The target was a type II toxin-antitoxin system RelE/ParE family toxin from Pseudomonadota.

Target sequence: MRIVRTTLFERSLRKLGASAADLEKLEADIAANPDAGDVIQGLRGARKARFSMAGRGKSGGGRAIYVLVVKKDVAYLLLAYSKKDQADLSPAQRKLLVEIVKELTDG

Starting nanobody binder, numbered sequentially along its chain: QVQLQESGGGLVQAGGSLRLSCAASGNDSSPSLYGWYRQAPGKEREFVAGILEGLDHPADSVKGRFTISRDNAKNTVYLQMNSLKPEDTAVYYCAAFKGLGLEDYWGQGTQVTVSS

Structure prediction before any mutation:
């Protein structure tokens, strides 16, 4: 399965300070078991994967939101965030994310 | 920091068209995700259209009538509104996002009024 990073994902990952090794492991884990991530209710089947951010002392938990497009054999990485920094998505952000996932899955 | 300024609102007859503009400025920042939202009196703010890396994502209610686009050279996002209806009357807001669950930047809003 191919992994495609959105610009949004890359910016959010950089803000977390995740290493290149952290990213490579996250992508390999998703590629090996794309269905393992938890389905996020209300986001049209987008999934959440856990990952570790080594090199920050005791590692914080990270989360990556991604969507599978099975007919294209691809997973789109949408957003990365820290478990401790997980705030509720704003109503505006949620609606926009829903439309992005819909477009990626319908295409 | 990013500052957003909307323009292009006004009064238009049903069936008419308007193009809204959202100019982005600020230090070192070029958000990759923008959205247009609208709010009519007494209603919650609703999503109109978004754009990620040049791909537009209109809401179902405006699909086929509204198009969002981006001019990276001008740091400007546009909302082309065609076949306007009275129910499109609202204050339209531009928003830019650093990332979901992170800081949002909003414009001041521009009034669109569609008369019968």
């Amino acid at each position: 399965m191919r992994i495609v990073r959105t610009t949004l994902f890359e910016r959010s990952l950089r803000k977390l300070g995740a290493s290149a090794a952290d990213l490579e492991k996250l992508e390999a884990d998703i590629a090996a078991n794309p269905d393992a991530g938890d389905v996020i209710q209300g986001l049209r089947g987008a999934r959440k994967a856990r990952f570790s951010m080594a090199g920050r002392g005791k590692s914080g938990g990270g989360r990556a939101i991604y969507v599978l497009v099975v007919k294209k054999d691809v997973a789109y990485l949408l957003l990365a965030y820290s478990k401790k920094d997980q705030a509720d998505l704003s109503p505006a952000q949620r609606k926009l994310l829903v439309e992005i996932v819909k477009e990626l899955t319908d295409g | 920091q990013v500052q957003l300024q909307e323009s292009g609102g006004g009064l238009v007859q049903a069936g008419g068209s308007l193009r809204l503009s959202c100019a982005a400025s600020g230090n070192d920042s070029s958000p990759s995700l923008y959205g247009w939202y609208r709010q009519a009196p007494g209603k919650e703010r609703e999503f109109v259209a978004g754009i990620l890396e040049g791909l537009d994502h209109p809401a179902d209610s405006v699909k086929g009538r509204f198009t969002i686009s981006r001019d990276n050279a001008k740091n400007t996002v546009y909302l082309q509104m065609n076949s306007l209806k009275p129910e499109d009357t609202a204050v339209y807001y531009c928003a830019a996002f650093k990332g979901l669950g992170l800081e949002d930047y909003w414009g001041q809003g521009t009034q669109v009024t569609v008369s019968s």

All structures and all shifts in binding described here were predictions, not measurements.

The first mutant combined His57Leu in CDR2 with Lys98Asp and Gly99Tyr in CDR3. His57 had rested against the target's Glu99, Ile100 and Glu103, Lys98 had sat near target Lys15, and the Gly99 backbone had hydrogen-bonded to target Gln93. Predicted binding improved, making this the current lead. Leu57 kept the same neighbours, Tyr99 met target Leu8, and Asp98 had no steady partner. Removing the repulsion between two lysines may have helped.

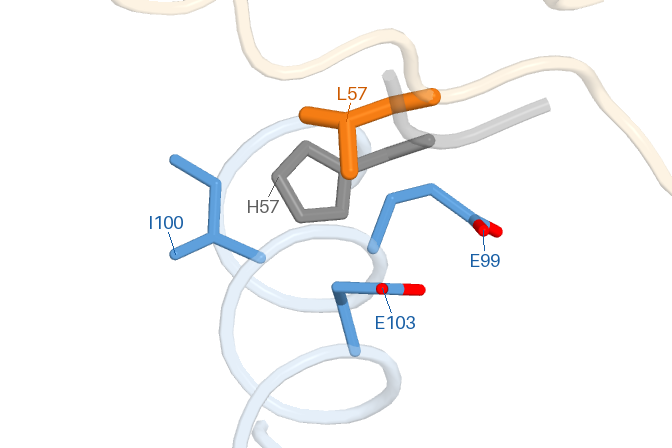
His57Leu beside target Glu99, Ile100 and Glu103, with the old side chain gray, the new one orange and target residues blue. Only one of the repeated predictions is pictured each time, with dashes for its possible hydrogen bonds; the text follows the consensus of the predictions, so the two can differ.

Next came Glu53Arg in CDR2 with Phe97Gln and Leu100Tyr in CDR3. On the target, Glu53 had touched Thr7, Phe97 had covered Ala92, Gln93 and Leu96, and Leu100 had met Lys15. The mutant underperformed badly in silico. It could not be placed reliably on the target, so no contacts explained the loss.

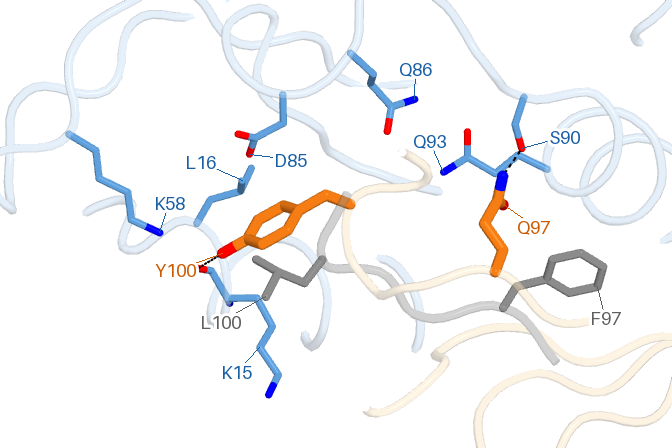
Phe97Gln and Leu100Tyr, with target residues including Lys15 and Gln93.

Glu53Asp and Leu100Val shortened the side chains touching target Thr7 and Lys15. The modelled interaction got much stronger, and both changes were kept. Binder Asp53 and Ser32 each hydrogen-bonded to the side chain and backbone of Thr7, Val100 touched target Ser12 and Lys15, and binder Asp28 paired with target Arg11. Shorter residues possibly let the loops settle closer to this helix.

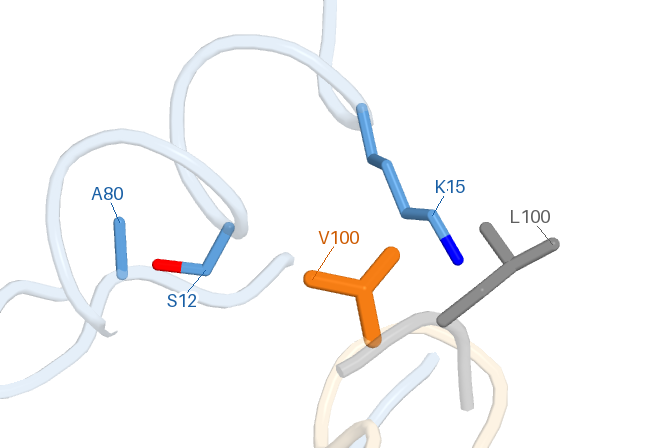
Leu100Val with target Ser12, Lys15 and Ala80.

Asp98Leu and Asp104Leu replaced two CDR3 acids. In the current lead, Asp98 formed salt bridges with target Arg11 and Lys15, while Asp104 hydrogen-bonded to target Ser90 and Gln93. Predicted binding was reduced. Leu98 found no lasting partner, and Leu104 merely lay against target Ala92 and Gln93, probably a poor trade for the polar bonds.

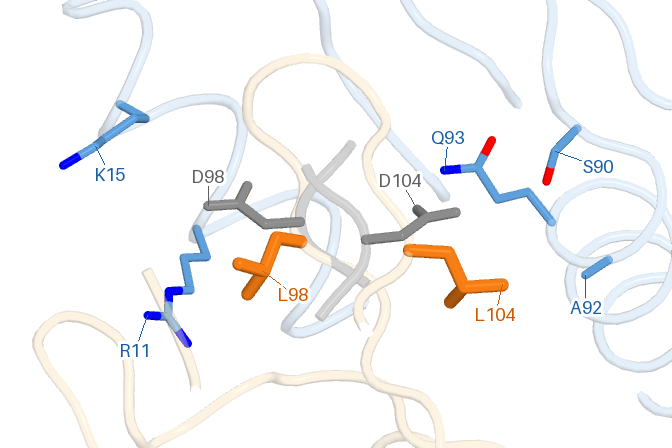
Asp98Leu and Asp104Leu with target Arg11, Lys15, Ser90, Ala92 and Gln93.

Ser32Leu in CDR1 and Asp53Ser altered both residues that hydrogen-bonded to target Thr7. This mutant underperformed the current lead in silico. Leu32 lay along target Leu8, Arg11, Ser12 and Lys15, and Ser53 bonded to Arg11. Neither held Thr7, which likely outweighed the added packing.

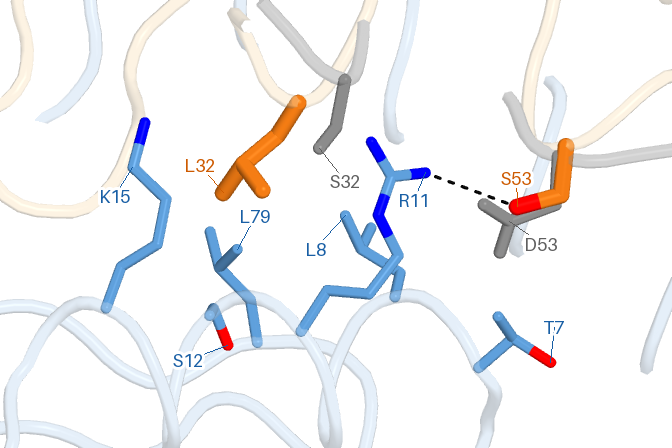
Ser32Leu and Asp53Ser near target Thr7, Leu8 and Arg11, with the old binder laid onto the new pose.

Leu52Phe in CDR2 came with Glu103Asn and Asp104Glu in CDR3. Leu52 had touched target Thr6 and Ile100, binder Glu103 had grazed target Gln93, and Asp104 had bonded to target Ser90 and Gln93. Predicted binding was essentially unchanged, so the current lead stayed. Phe52 added target Leu8, but Glu104 held only Ser90 and binder Asp28 lost its salt bridges. Gains and losses may have cancelled.

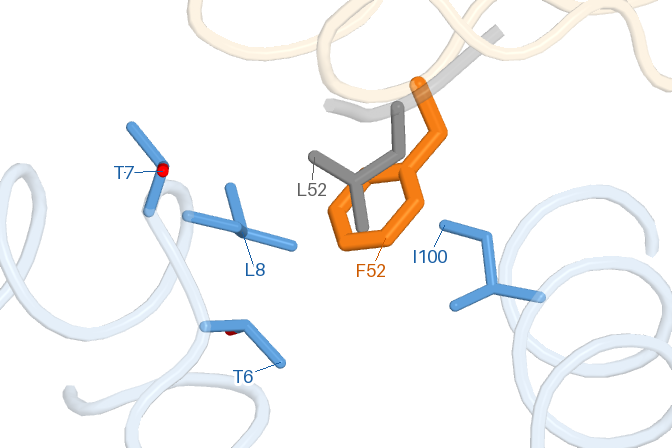
Leu52Phe with target Thr6, Thr7, Leu8 and Ile100.

Gly50Tyr enlarged a CDR2 residue that had just reached target Leu96, while Asp98Glu lengthened the acid bridging target Arg11 and Lys15. The modelled interaction got weaker. Tyr50 met target Leu96 and Glu99, but the binder shifted, Glu98 kept only Arg11, and framework Tyr37 lost target Ala92. The added bulk perhaps displaced the binder.

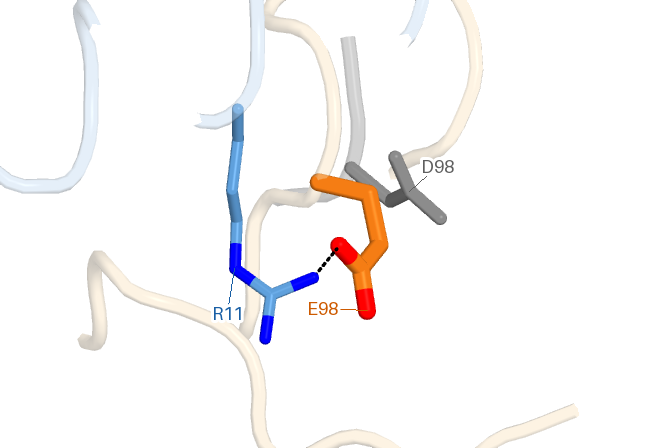
Asp98Glu and target Arg11, with the old binder laid onto the new pose.

Asp53Ser was then paired with Gly101Gln in CDR3. Asp53 had bonded to target Thr7, whereas Gly101 had only brushed target Asp85. Predicted binding was sharply reduced. No trustworthy pose emerged to show why, although both mutants carrying Ser53 had now lost ground.

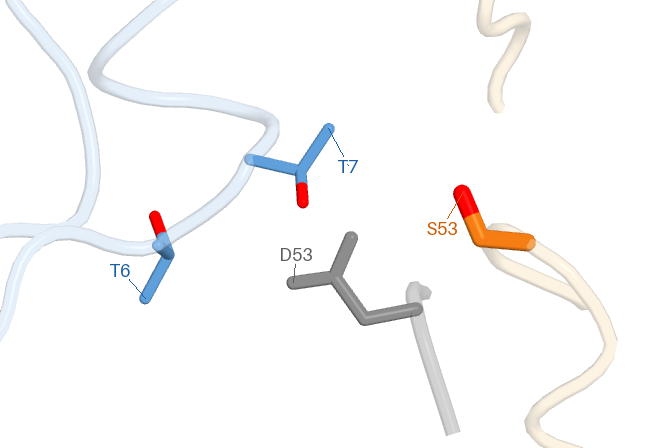
Asp53Ser with target Thr6 and Thr7.

The next mutant carried Ser32Asp, Leu33Ala, Leu52Phe and Gly101Glu. On the target, Ser32 had held Thr7 and Leu8, Leu33 had touched Leu8, Leu96 and Ile100, Leu52 had met Thr6 and Ile100, and Gly101 had grazed Asp85. It outperformed the current lead in silico and replaced it. Asp32 and Glu101 formed salt bridges with target Arg11 and Lys15 respectively, and Phe52 added Leu8. Together these plausibly outweighed the packing lost with Ala33 and the lost salt bridges of binder Asp28.

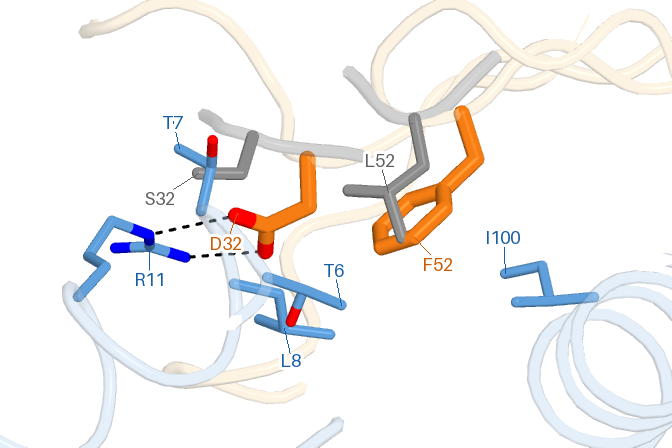
Leu52Phe and Ser32Asp with target Thr6, Thr7, Leu8, Arg11 and Ile100.

Tyr34Phe, Leu57Ala, Pro58Leu and Tyr99Ala followed. Binder Tyr34 and Pro58 had made only glancing contacts, while Leu57 had lain against target Glu99, Ile100 and Glu103. Tyr99 had nestled among target Leu8, Leu89 and Gln93, bonding to the Gln93 backbone. The modelled interaction got far weaker. Ala57 lost target Glu103, and Ala99 touched only target Leu79. Trimming these two well-packed side chains was the likeliest cause.

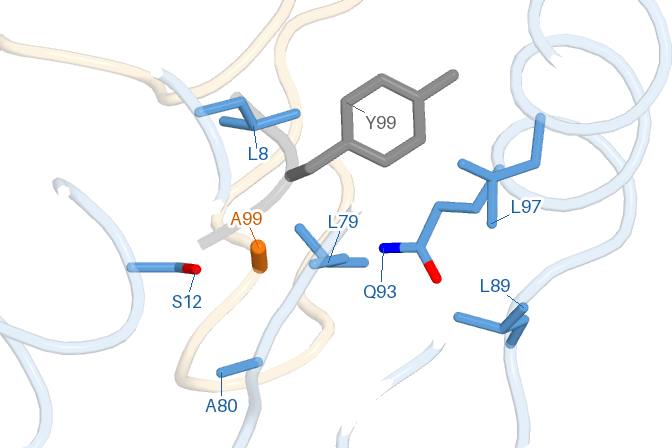
Tyr99Ala with target residues including Leu8, Leu79, Leu89 and Gln93.

Val100Gln and Asp104Lys changed the valine lying against target Arg11, Ser12 and Lys15 and the acid bonded to target Ser90 and Gln93. In silico, the mutant underperformed by a wide margin. Gln100 gained a hydrogen bond to Ser12, but Lys104 made neither of the aspartate's bonds, suggesting that this spot needed a hydrogen-bond acceptor.

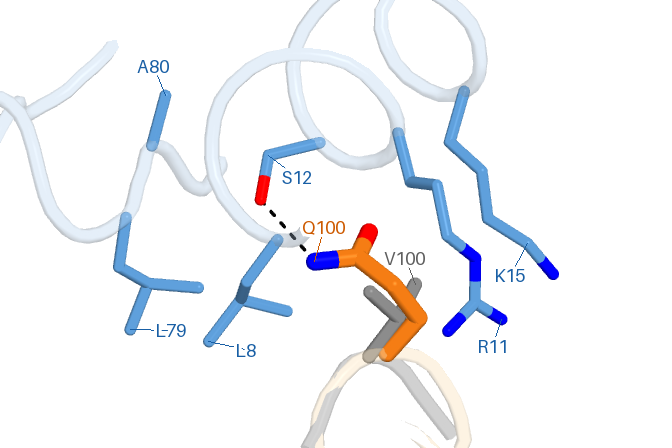
Val100Gln with target residues including Arg11, Ser12 and Lys15.

Pro31Ile altered a CDR1 residue without a steady contact, and Leu102Arg a CDR3 residue resting on target Ala87. Predicted binding improved, and this became the current lead. Arg102 formed a salt bridge with target Asp85, bonded to the Ala87 backbone and touched target Leu89, while binder Tyr99 and Glu103 gained hydrogen bonds. The gain may have come from CDR3, though an indirect effect of the still unengaged Ile31 could not be excluded.

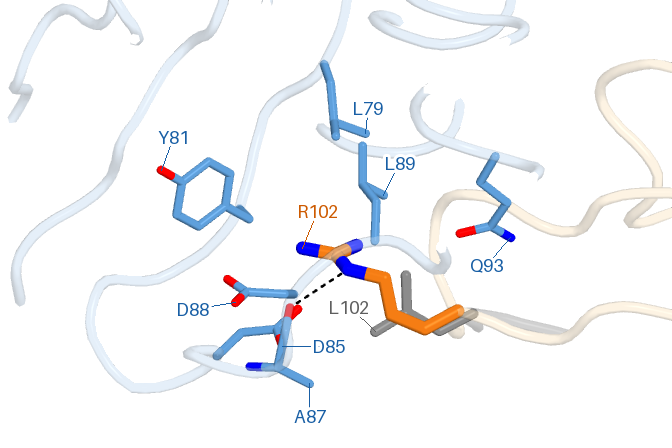
Leu102Arg with target residues including Asp85, Ala87 and Leu89.

Ser30Asn, Asp32Ser, Asp53Glu and Tyr99Arg came together. Ser30 and Asp32 had engaged target Arg11, Asp53 had held target Thr7, and Tyr99 had bonded to the backbone of target Gln93 and Leu97. Predicted binding was greatly reduced. Glu53 still held Thr7, but Asn30 and Ser32 made no bond to Arg11, and Arg99 lacked the tyrosine's hydrogen bonds. Those losses, with added positive charge near a basic helix, probably contributed.

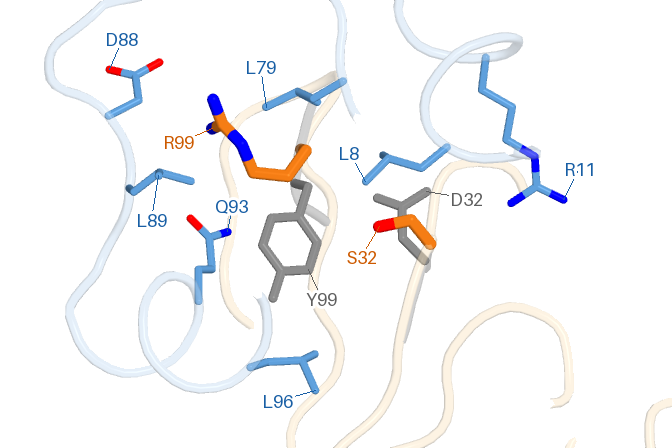
Tyr99Arg and Asp32Ser with target residues including Leu8, Arg11, Leu89 and Gln93.

Tyr34His and Asp98Trp replaced a residue skimming target Leu96 and an acid paired with target Arg11. The modelled interaction weakened. His34 remained peripheral, and Trp98 kept a backbone hydrogen bond to target Gln93, leaving the missing salt bridge as the main suspect.

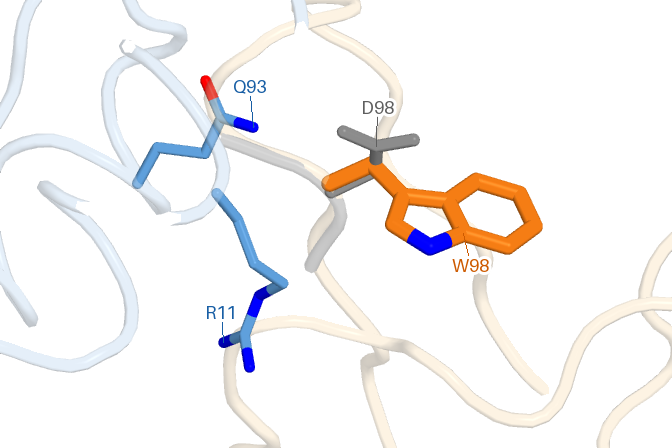
Asp98Trp with target Arg11 and Gln93.

Leu57Phe was combined with Arg102Leu. Leu57 had touched target Ile100 and Glu103, and Arg102 had engaged target Asp85, Ala87 and Leu89. The pair underperformed in silico. Phe57 added target Glu99, but Leu102 touched only Ala87, consistent with that acidic loop preferring a long, basic partner.

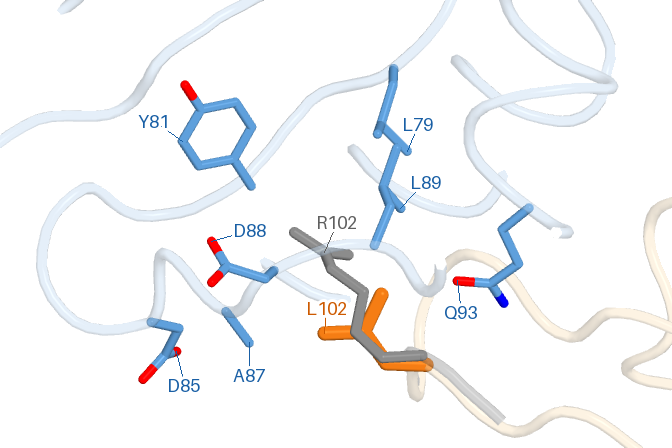
Arg102Leu with target residues including Asp85, Ala87 and Leu89.

Another mutant joined Ser30Glu, Asp53Glu and Arg102Lys. The Ser30 backbone had bonded to target Arg11, Asp53 to target Thr7, and Arg102 to target Asp85 and Ala87. The modelled interaction got stronger, and all three changes were kept. Glu30 added packing against Arg11, and Glu53 held Thr7 while reaching target Thr6 and the Leu8 backbone. Lys102 lay against target Ala87 and Leu89 without the salt bridge. The glutamates' reach may have compensated, but no change was tested alone.

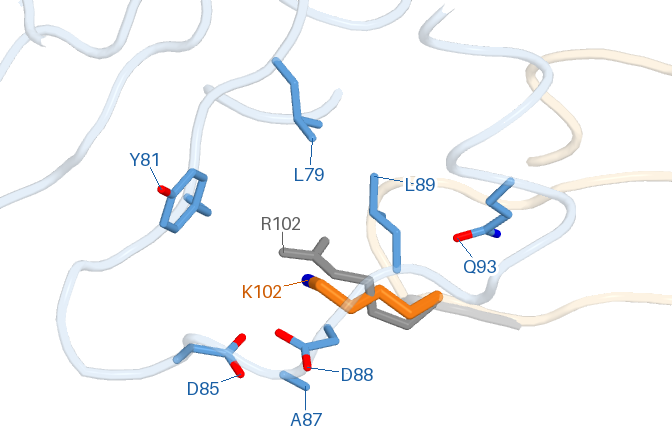
Arg102Lys with target residues including Asp85, Ala87 and Leu89.

That mutant was the best overall, and it far outperformed the starting nanobody in silico.

Final sequence: QVQLQESGGGLVQAGGSLRLSCAASGNDSEIDAYGWYRQAPGKEREFVAGIFEGLDLPADSVKGRFTISRDNAKNTVYLQMNSLKPEDTAVYYCAAFDYVEKEDYWGQGTQVTVSS

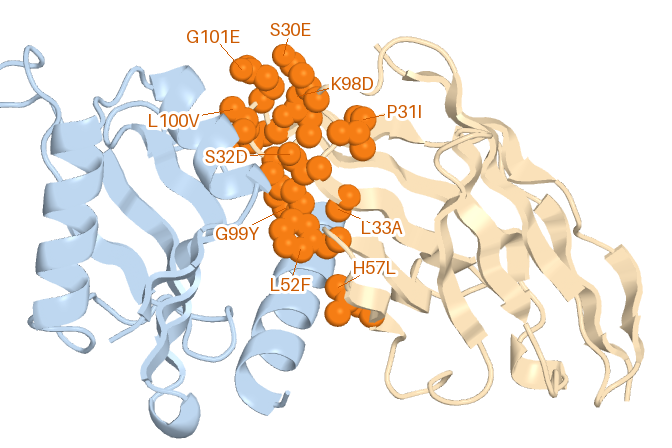
The final complex, with the target pale blue, the binder pale orange and side chains that differ from the start as orange spheres.

The predictions favored acidic binder residues facing the target's Arg11 and Lys15, namely Glu30, Asp32, Asp98 and Glu101, with a compact Val100 alongside. They also favored aspartate or glutamate at binder position 53 for target Thr7, Asp104 for target Ser90 and Gln93, and arginine or lysine at binder position 102 beside target Ala87 and Leu89. The binder's Phe52, Leu57, Phe97 and Tyr99 supplied large hydrophobic surfaces for the target's Leu8, Leu89, Leu96 and Ile100. Framework Tyr37, Phe47, Asp60 and Trp106 met the target helix running from Ala92 past Lys102, but were never varied.

Because changes always came in groups, each preference remained an inference. With that caution, the predictions disfavored serine or arginine at binder position 53, replacing Asp98 or Tyr99, and removing the acid at 104. Extra packing was generally not favored when it cost the hydrogen bonds and salt bridges made at those positions.